Student: How can a binder grip a site that mixes greasy aromatic side chains, acidic groups and stretches of loop backbone? Our target is a bacterial oxidoreductase FAD/NAD(P)-binding domain-containing protein, and the binder is a nanobody, numbered sequentially like the target.

Target sequence: MTAGLPFLFVASGTGISPFHSFVKQYEGLDYQVLHGVRLAEESYEREEYESGRYIACTSQDEKGDFHGRVTDYLIANPVNSDTLCYLCGNCDMIHDVFDILEKQGVKSENILTEVYF

Starting nanobody: QVQLVESGGGLVQPGGSLRLSCAASGFTFRIISMGWYRQAPGKQRELVARFNSSGRTDYADSVKGRFTISGDNAKNTVYLQMNSLKPEDTAVYYCNALVLLRIETLELEDYWGQGTQVTVSS

Folding the sequences together gives this model.
Amino acid sequence: MTAGLPFLFVASGTGISPFHSFVKQYEGLDYQVLHGVRLAEESYEREEYESGRYIACTSQDEKGDFHGRVTDYLIANPVNSDTLCYLCGNCDMIHDVFDILEKQGVKSENILTEVYF
Amino acid sequence: QVQLVESGGGLVQPGGSLRLSCAASGFTFRIISMGWYRQAPGKQRELVARFNSSGRTDYADSVKGRFTISGDNAKNTVYLQMNSLKPEDTAVYYCNALVLLRIETLELEDYWGQGTQVTVSS
């Protein structure tokens, strides 16, 4: 029995809002959120996630959890090929993250863009 | 359809032990997590223990160190070992499974067992 699959939520800017609502609705989800922002101060909802489940990737300061873009984080921290990946945000981020995840072995059918929550 | 069949409840004295079992069957969808909740008379249902997909377990603070959740993947079964039982643990215990119905919309649904009574009384 597979008790569940890890979820990866990748967002830029305000694209995180659907994921925040979703993880608050369902306790017990196994997930990782990567939130691409320019500055650490833009990660207003950080404390509303379970410890270790939210990574702020700050491209223009070093005060976040990871200095760089979400794409840099994923290259350094590959995901399991069984991961269900949901992408929301700007189109360049979505395109680049999609390519990275496929190269890591995630099947295209498990990479969901244009999600309508 | 998913079925959750619970067993192991009963009457026990304070300090005693019980082992609850929940067998899941009828999978046409992915099970995301399984766990145990309880509801005492006049109170809201609360999480007791959850078995997460990465092998992590989560426990309510009131049961940490006394209760242990475990799973047998070959049998699609989760267990709750309850030690050092207290009168405050008296409740109906429910098995829960969170199921992914539709991947594209991230549609999840909770499934619940019928519940099994645990009574801790001298």

Tutor: It has to cover nonpolar surface while leaving polar groups with partners or water. Every structure and binding effect here is computed from predicted interfaces, not measured. The starting design is our reference, and each candidate is compared with the reference, which changes whenever one ranks better. All mutations are in the binder.

Student: What happens with leucine 106 to tyrosine, in CDR3?

Tutor: It ranks worse. The leucine nestles among the target's Phe7, Phe9, Phe22, Tyr86 and Phe117, whereas tyrosine yields no reliable binding arrangement. A larger ring with a polar tip may fit this cluster poorly.

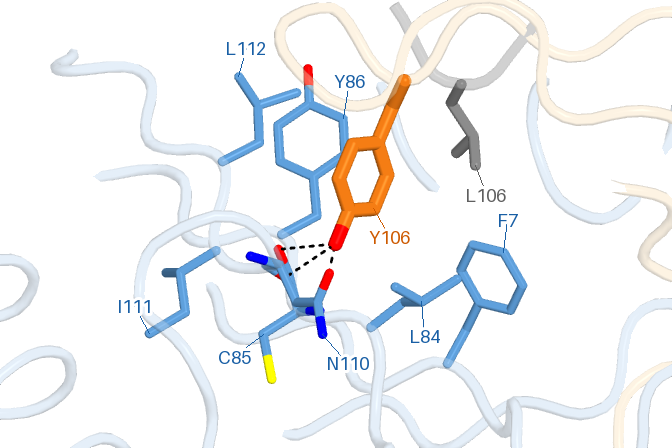
Leucine 106 to tyrosine near target Phe7, Tyr86 and Leu112, with the old side chain gray, the new one orange and target residues blue. Throughout, dashed lines are the polar contacts of just the one model drawn; the discussion ignores those that don't recur across predictions.

Student: And leucine 106 to threonine?

Tutor: That is predicted to be harmful, and the complex cannot be modelled confidently. Threonine is shorter and partly polar, so it probably cannot replace leucine's contact with those rings.

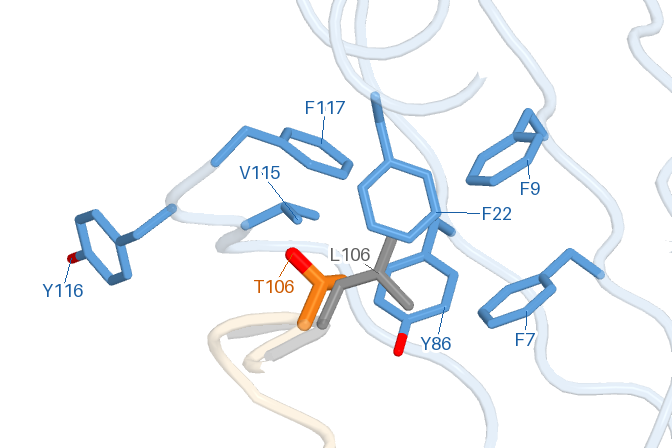
Leucine 106 to threonine among target Phe7, Phe9, Phe22 and Tyr86.

Student: What about leucine 106 to serine?

Tutor: It also ranks worse, with uncertain placement. All three replacements bring a hydroxyl and change the shape, suggesting that this aromatic cluster prefers a nonpolar side chain of about leucine's size.

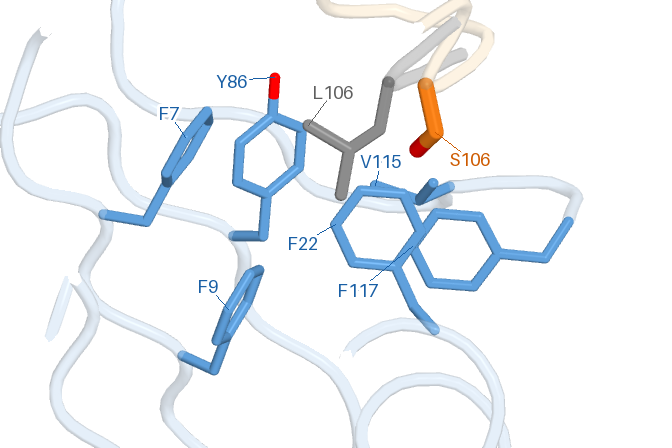
Leucine 106 to serine, laid onto the earlier design's pose, with target Phe7, Phe9, Phe22 and Tyr86.

Student: Suppose we combine arginine 50 to leucine in CDR2 with leucine 100 to asparagine in CDR3.

Tutor: The pair is predicted to destabilize the complex. The arginine lies against target Glu27 and Gly28, where positive charge seems suitable, while the leucine only grazes target Leu84. No dependable arrangement emerges, and neither mutation can be singled out.

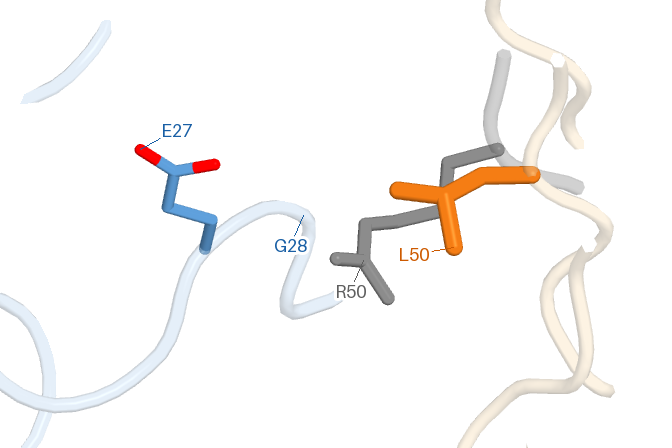
Arginine 50 to leucine beside target Glu27 and Gly28.

Student: How about isoleucine 31 to valine in CDR1, with threonine 105 to glycine in CDR3?

Tutor: This candidate ranks worse. The isoleucine brushes the target's N-terminus, and the threonine rests on target Tyr116. Both side chains shrink, but without a trustworthy model of the complex the cause remains open.

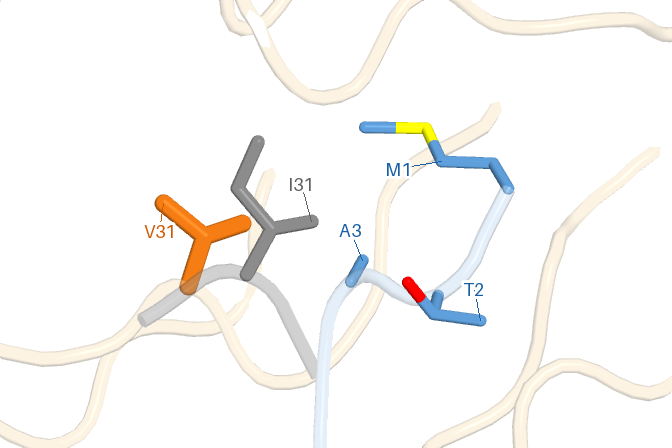
Isoleucine 31 to valine near target Met1, Thr2 and Ala3.

Student: What does glutamate 104 to isoleucine do in CDR3?

Tutor: It is predicted to be harmful. The glutamate only skims target Leu112 and Val115, and isoleucine leaves the docking uncertain. Such sparse contacts do not explain the result.

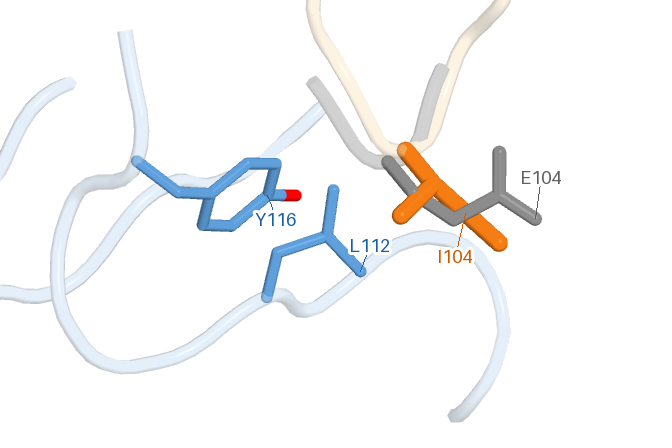
Glutamate 104 to isoleucine near target Leu112 and Tyr116.

Student: And glutamate 104 to leucine?

Tutor: Again the candidate ranks worse, without a convincing binding mode. Despite its nonpolar neighbors, this position may face mostly water, where a charged group is comfortable.

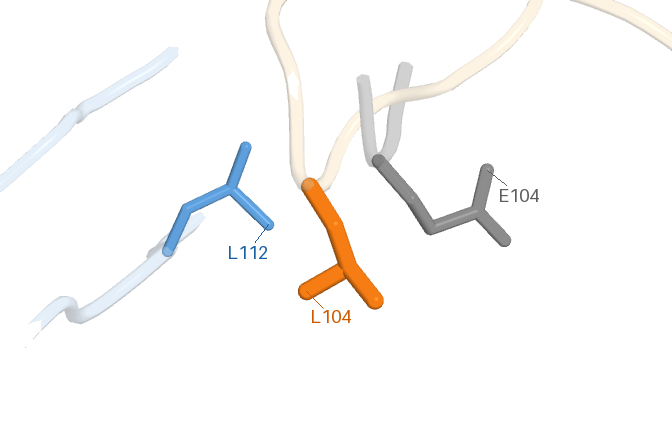
Glutamate 104 to leucine beside target Leu112.

Student: Take serine 53 to threonine in CDR2, together with isoleucine 103 to proline in CDR3.

Tutor: These rank better and become the reference. The serine lies against target Gly4, Leu5 and Asp30; threonine instead meets Met1 and Ala3 and hydrogen-bonds to the Gly4 backbone. Proline gives up isoleucine's packing on target Leu84 and Leu112 but keeps the backbone hydrogen bond to Tyr86, perhaps while stiffening the loop. Binder Arg56 also gains contacts with target Gly28 and Leu29. We cannot divide the credit between the mutations.

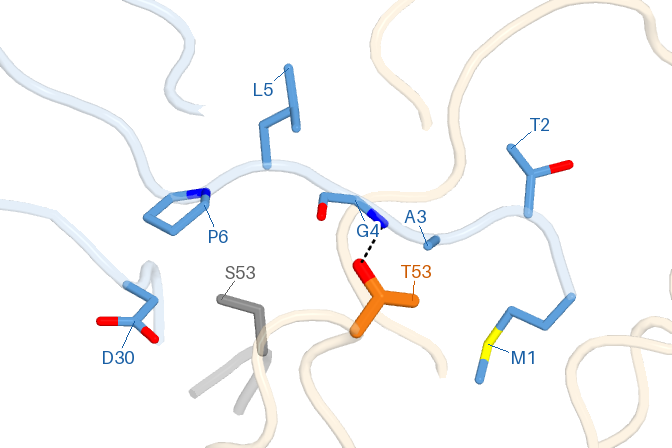
Serine 53 to threonine with target Met1, Ala3, Gly4 and Asp30.

Student: What about asparagine 52 to tyrosine, in CDR2?

Tutor: It is predicted to stabilize the complex, so it joins the reference. Asparagine's hydrogen bond to the target's Gly28 backbone gives way to packing on Gly28 and Asp30; glycine, lacking a side chain, lets a ring lie close. Binder Ser33 now bonds to that backbone, and framework Tyr37 to target Glu27. These gains apparently outweigh lost contacts, including those just made by binder Arg56.

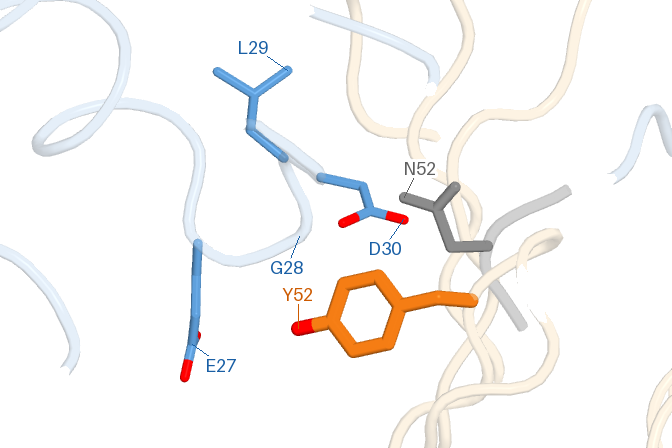
Asparagine 52 to tyrosine along target Glu27, Gly28, Leu29 and Asp30.

Student: How does threonine 53 to leucine fare with leucine 108 to tryptophan, in CDR3?

Tutor: The combination ranks far worse. In the reference, the threonine touches target Met1 and bonds to the Thr2 backbone, while Leu108 fits against target Phe22, Tyr26 and Leu29. No credible complex emerges. Either larger side chain could cause crowding.

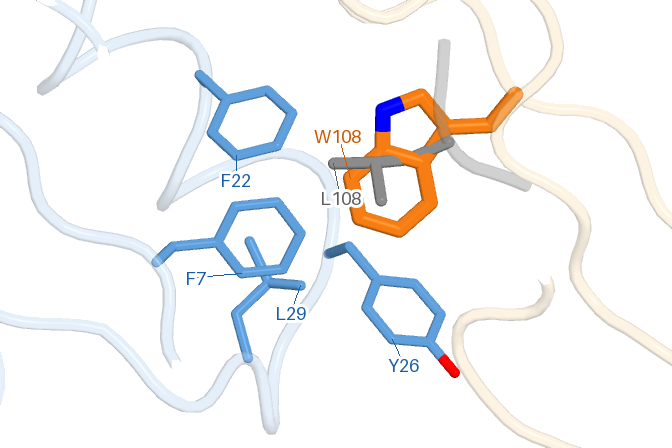
Leucine 108 to tryptophan among target Phe7, Phe22, Tyr26 and Leu29.

Student: And tyrosine 52 to aspartate?

Tutor: That is predicted to be very harmful. Aspartate loses the ring's packing on target Gly28 and puts negative charge beside target Asp30, where repulsion is likely. The hydrogen bonds from binder Ser33 and Tyr37 to this loop disappear too.

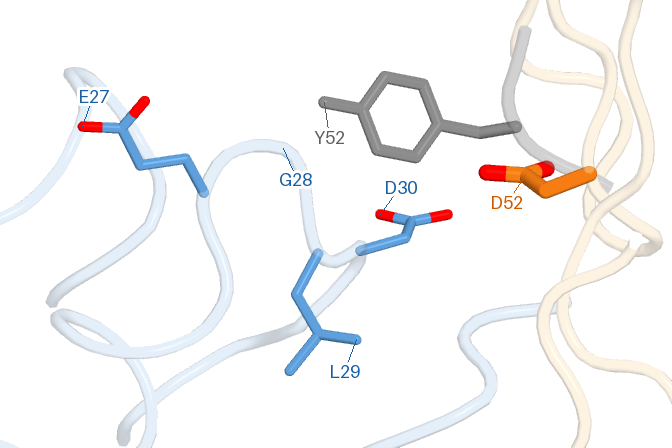
Tyrosine 52 to aspartate beside target Gly28 and Asp30.

Student: What happens with glutamate 104 to tryptophan?

Tutor: It ranks worse. Tryptophan packs on target Leu112, which glutamate hardly reaches, but binder Phe51 and Thr53 lose their hold on the target's N-terminus. A local gain can evidently come with distant losses, and none of the three hydrophobic replacements here is favored.

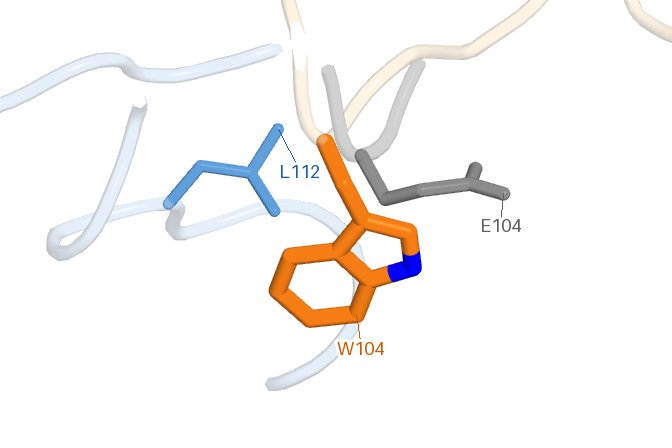
Glutamate 104 to tryptophan against target Leu112.

Student: And leucine 108 to tyrosine?

Tutor: The complex is predicted to be strongly destabilized, and its geometry becomes uncertain. Besides packing on target Phe22, Tyr26 and Leu29, the leucine makes a backbone hydrogen bond to Tyr26. A bulky ring may disturb both, which would also fit the tryptophan candidate.

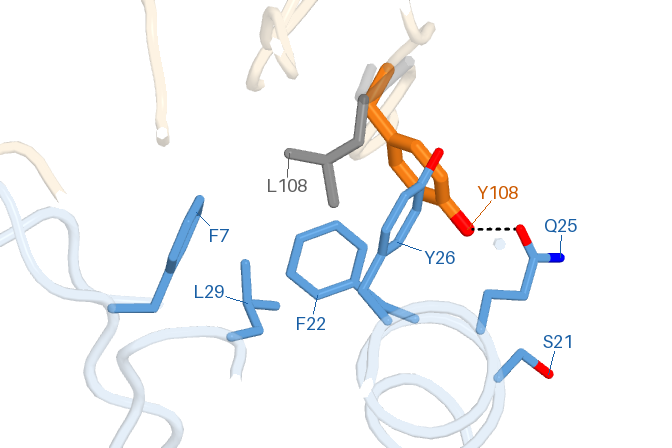
Leucine 108 to tyrosine near target Phe22, Gln25, Tyr26 and Leu29.

Student: What about threonine 105 to glycine on its own?

Tutor: It ranks far better and becomes the reference. The threonine now scarcely touches target Val115, whereas glycine forms backbone-to-backbone hydrogen bonds with target Glu114 and Tyr116. Removing the side chain probably lets the main chains approach. Binder Leu106 also gains target Phe9 and Val115 while leaving Phe117. The earlier candidate with this glycine carried valine 31 and came from a different reference, so either difference could explain the contrast.

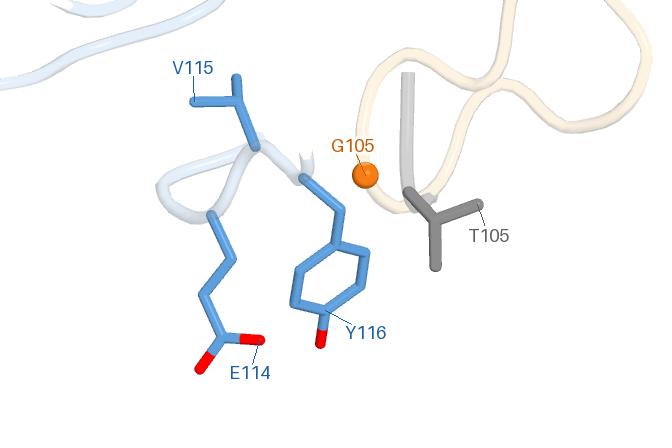
Threonine 105 to glycine alongside target Glu114, Val115 and Tyr116.

Student: Suppose CDR3 takes leucine 98 to tyrosine and glycine 105 to aspartate.

Tutor: Together they are predicted to be very harmful. The leucine covers target Tyr26, Gly28 and Leu29, but tyrosine keeps only Tyr26. Aspartate loses glycine's backbone bonds and merely brushes target Tyr116. The whole binder shifts, and either mutation might be responsible.

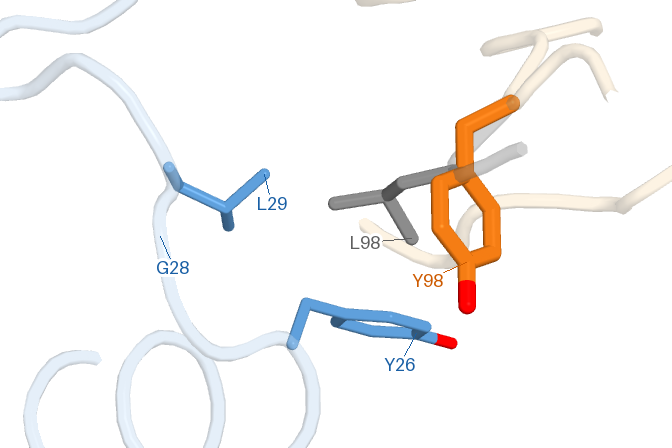
Leucine 98 to tyrosine near target Tyr26, Gly28 and Leu29.

Student: How does serine 54 to methionine do in CDR2?

Tutor: It ranks far worse. Serine hydrogen-bonds to target Asp30; methionine cannot, and lies against target Gly4 and Pro6 instead. Binder Ile31, Met34 and Thr53 all lose target Met1, so the longer side chain may displace the N-terminus.

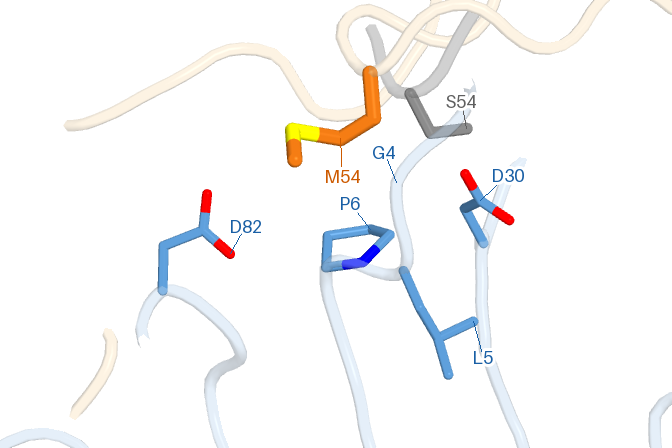
Serine 54 to methionine near target Gly4, Pro6 and Asp30.

Student: What about leucine 100 to glycine with aspartate 110 to proline, both in CDR3?

Tutor: They are predicted to destabilize the complex greatly. In this reference the leucine packs on target Phe7 and the aspartate grazes Tyr26; neither replacement keeps a steady contact. Binder Gly105 loses its bond to target Glu114, and binder Arg56 its salt bridge to target Asp30. Lost packing or an altered loop shape could contribute.

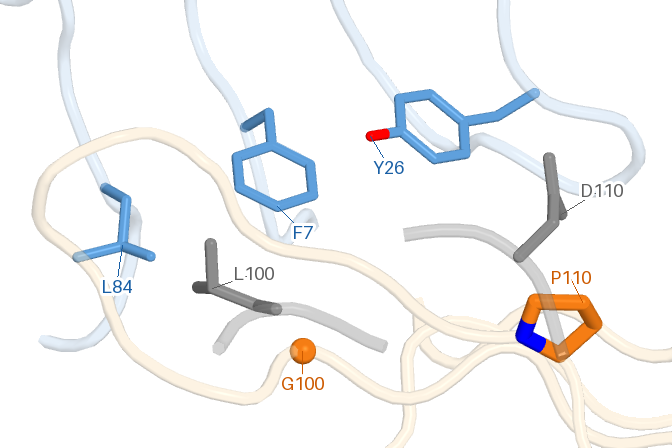
Leucine 100 to glycine and aspartate 110 to proline, with target Phe7, Tyr26 and Leu84.

Student: And isoleucine 31 to alanine with leucine 100 to threonine?

Tutor: This pair ranks far worse. The smaller side chains let go of target Met1 and Phe7, respectively, and binder Thr53 and Asn73 lose backbone bonds to the N-terminus. Nonpolar reach seems to matter, though the two effects cannot be separated.

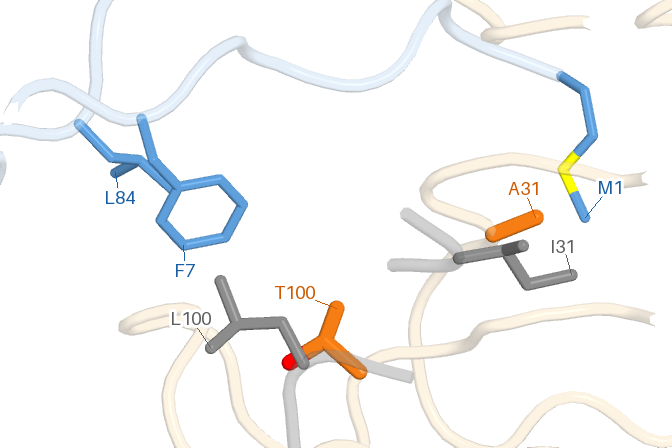
Isoleucine 31 to alanine and leucine 100 to threonine, with target Met1, Phe7 and Leu84.

Student: What of threonine 53 to valine with serine 54 to threonine?

Tutor: The predicted effect is very harmful. Valine still touches target Met1 but loses the Ala3 contact and the backbone bond to Gly4. Thr54 keeps the bond to target Asp30 and adds packing on Pro6. Farther away, binder Gly105 loses its bond to target Glu114. Even similar side chains may unsettle this turn, though neither mutation is isolated.

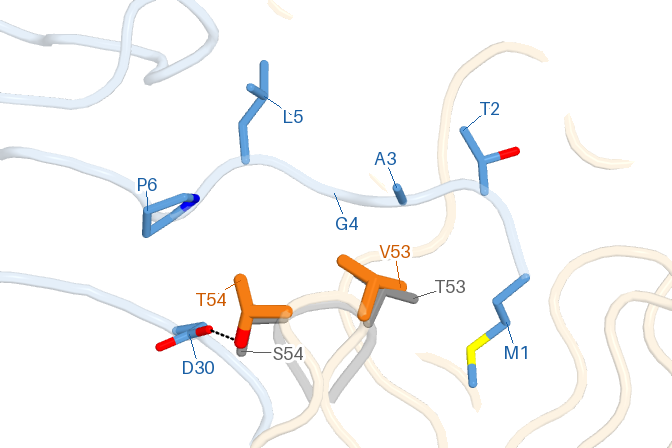
Threonine 53 to valine and serine 54 to threonine, with target Met1, Gly4, Pro6 and Asp30.

Student: Which design is best overall?

Tutor: The one carrying asparagine 52 to tyrosine, serine 53 to threonine, isoleucine 103 to proline and threonine 105 to glycine. It ranks far better than the start, with a confidently predicted interface.

Final nanobody: QVQLVESGGGLVQPGGSLRLSCAASGFTFRIISMGWYRQAPGKQRELVARFYTSGRTDYADSVKGRFTISGDNAKNTVYLQMNSLKPEDTAVYYCNALVLLRPEGLELEDYWGQGTQVTVSS

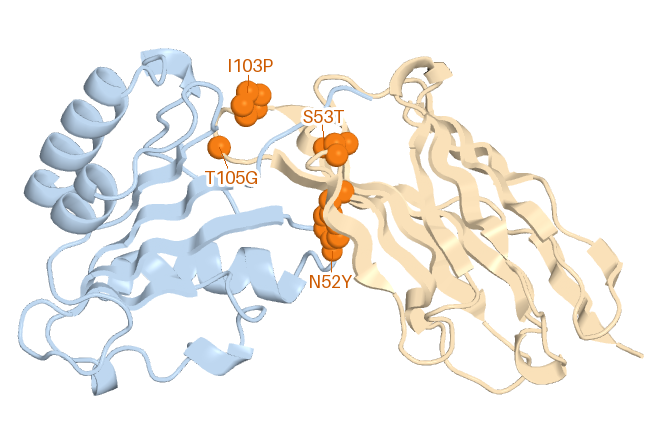
The final complex, with the target pale blue, the binder pale orange and side chains that differ from the start as orange spheres.

Student: So what does this target want from a binder?

Tutor: The predictions favor leucines at binder positions 106 and 108 against the aromatic patch of Phe7, Phe9, Phe22, Tyr26 and Tyr86, supported by leucines at 98 and 100. They favor glycine at 105 for backbone pairing with target Glu114 and Tyr116, and tyrosine at 52 over target Gly28. Binder Ser54 and Arg56 give target Asp30 a hydroxyl and a positive charge, while Ile31, Met34, Thr53 and framework Asn73 and Asn76 hold target Met1. Thr53 and Pro103 are supported only as a pair.

They disfavor negative charge at binder position 52, bulky rings at 108, hydroxyl-bearing replacements at 106, methionine at 54 and hydrophobic replacements for Glu104. Above all, they disfavor new packing that comes at the cost of the hold on the target's N-terminus.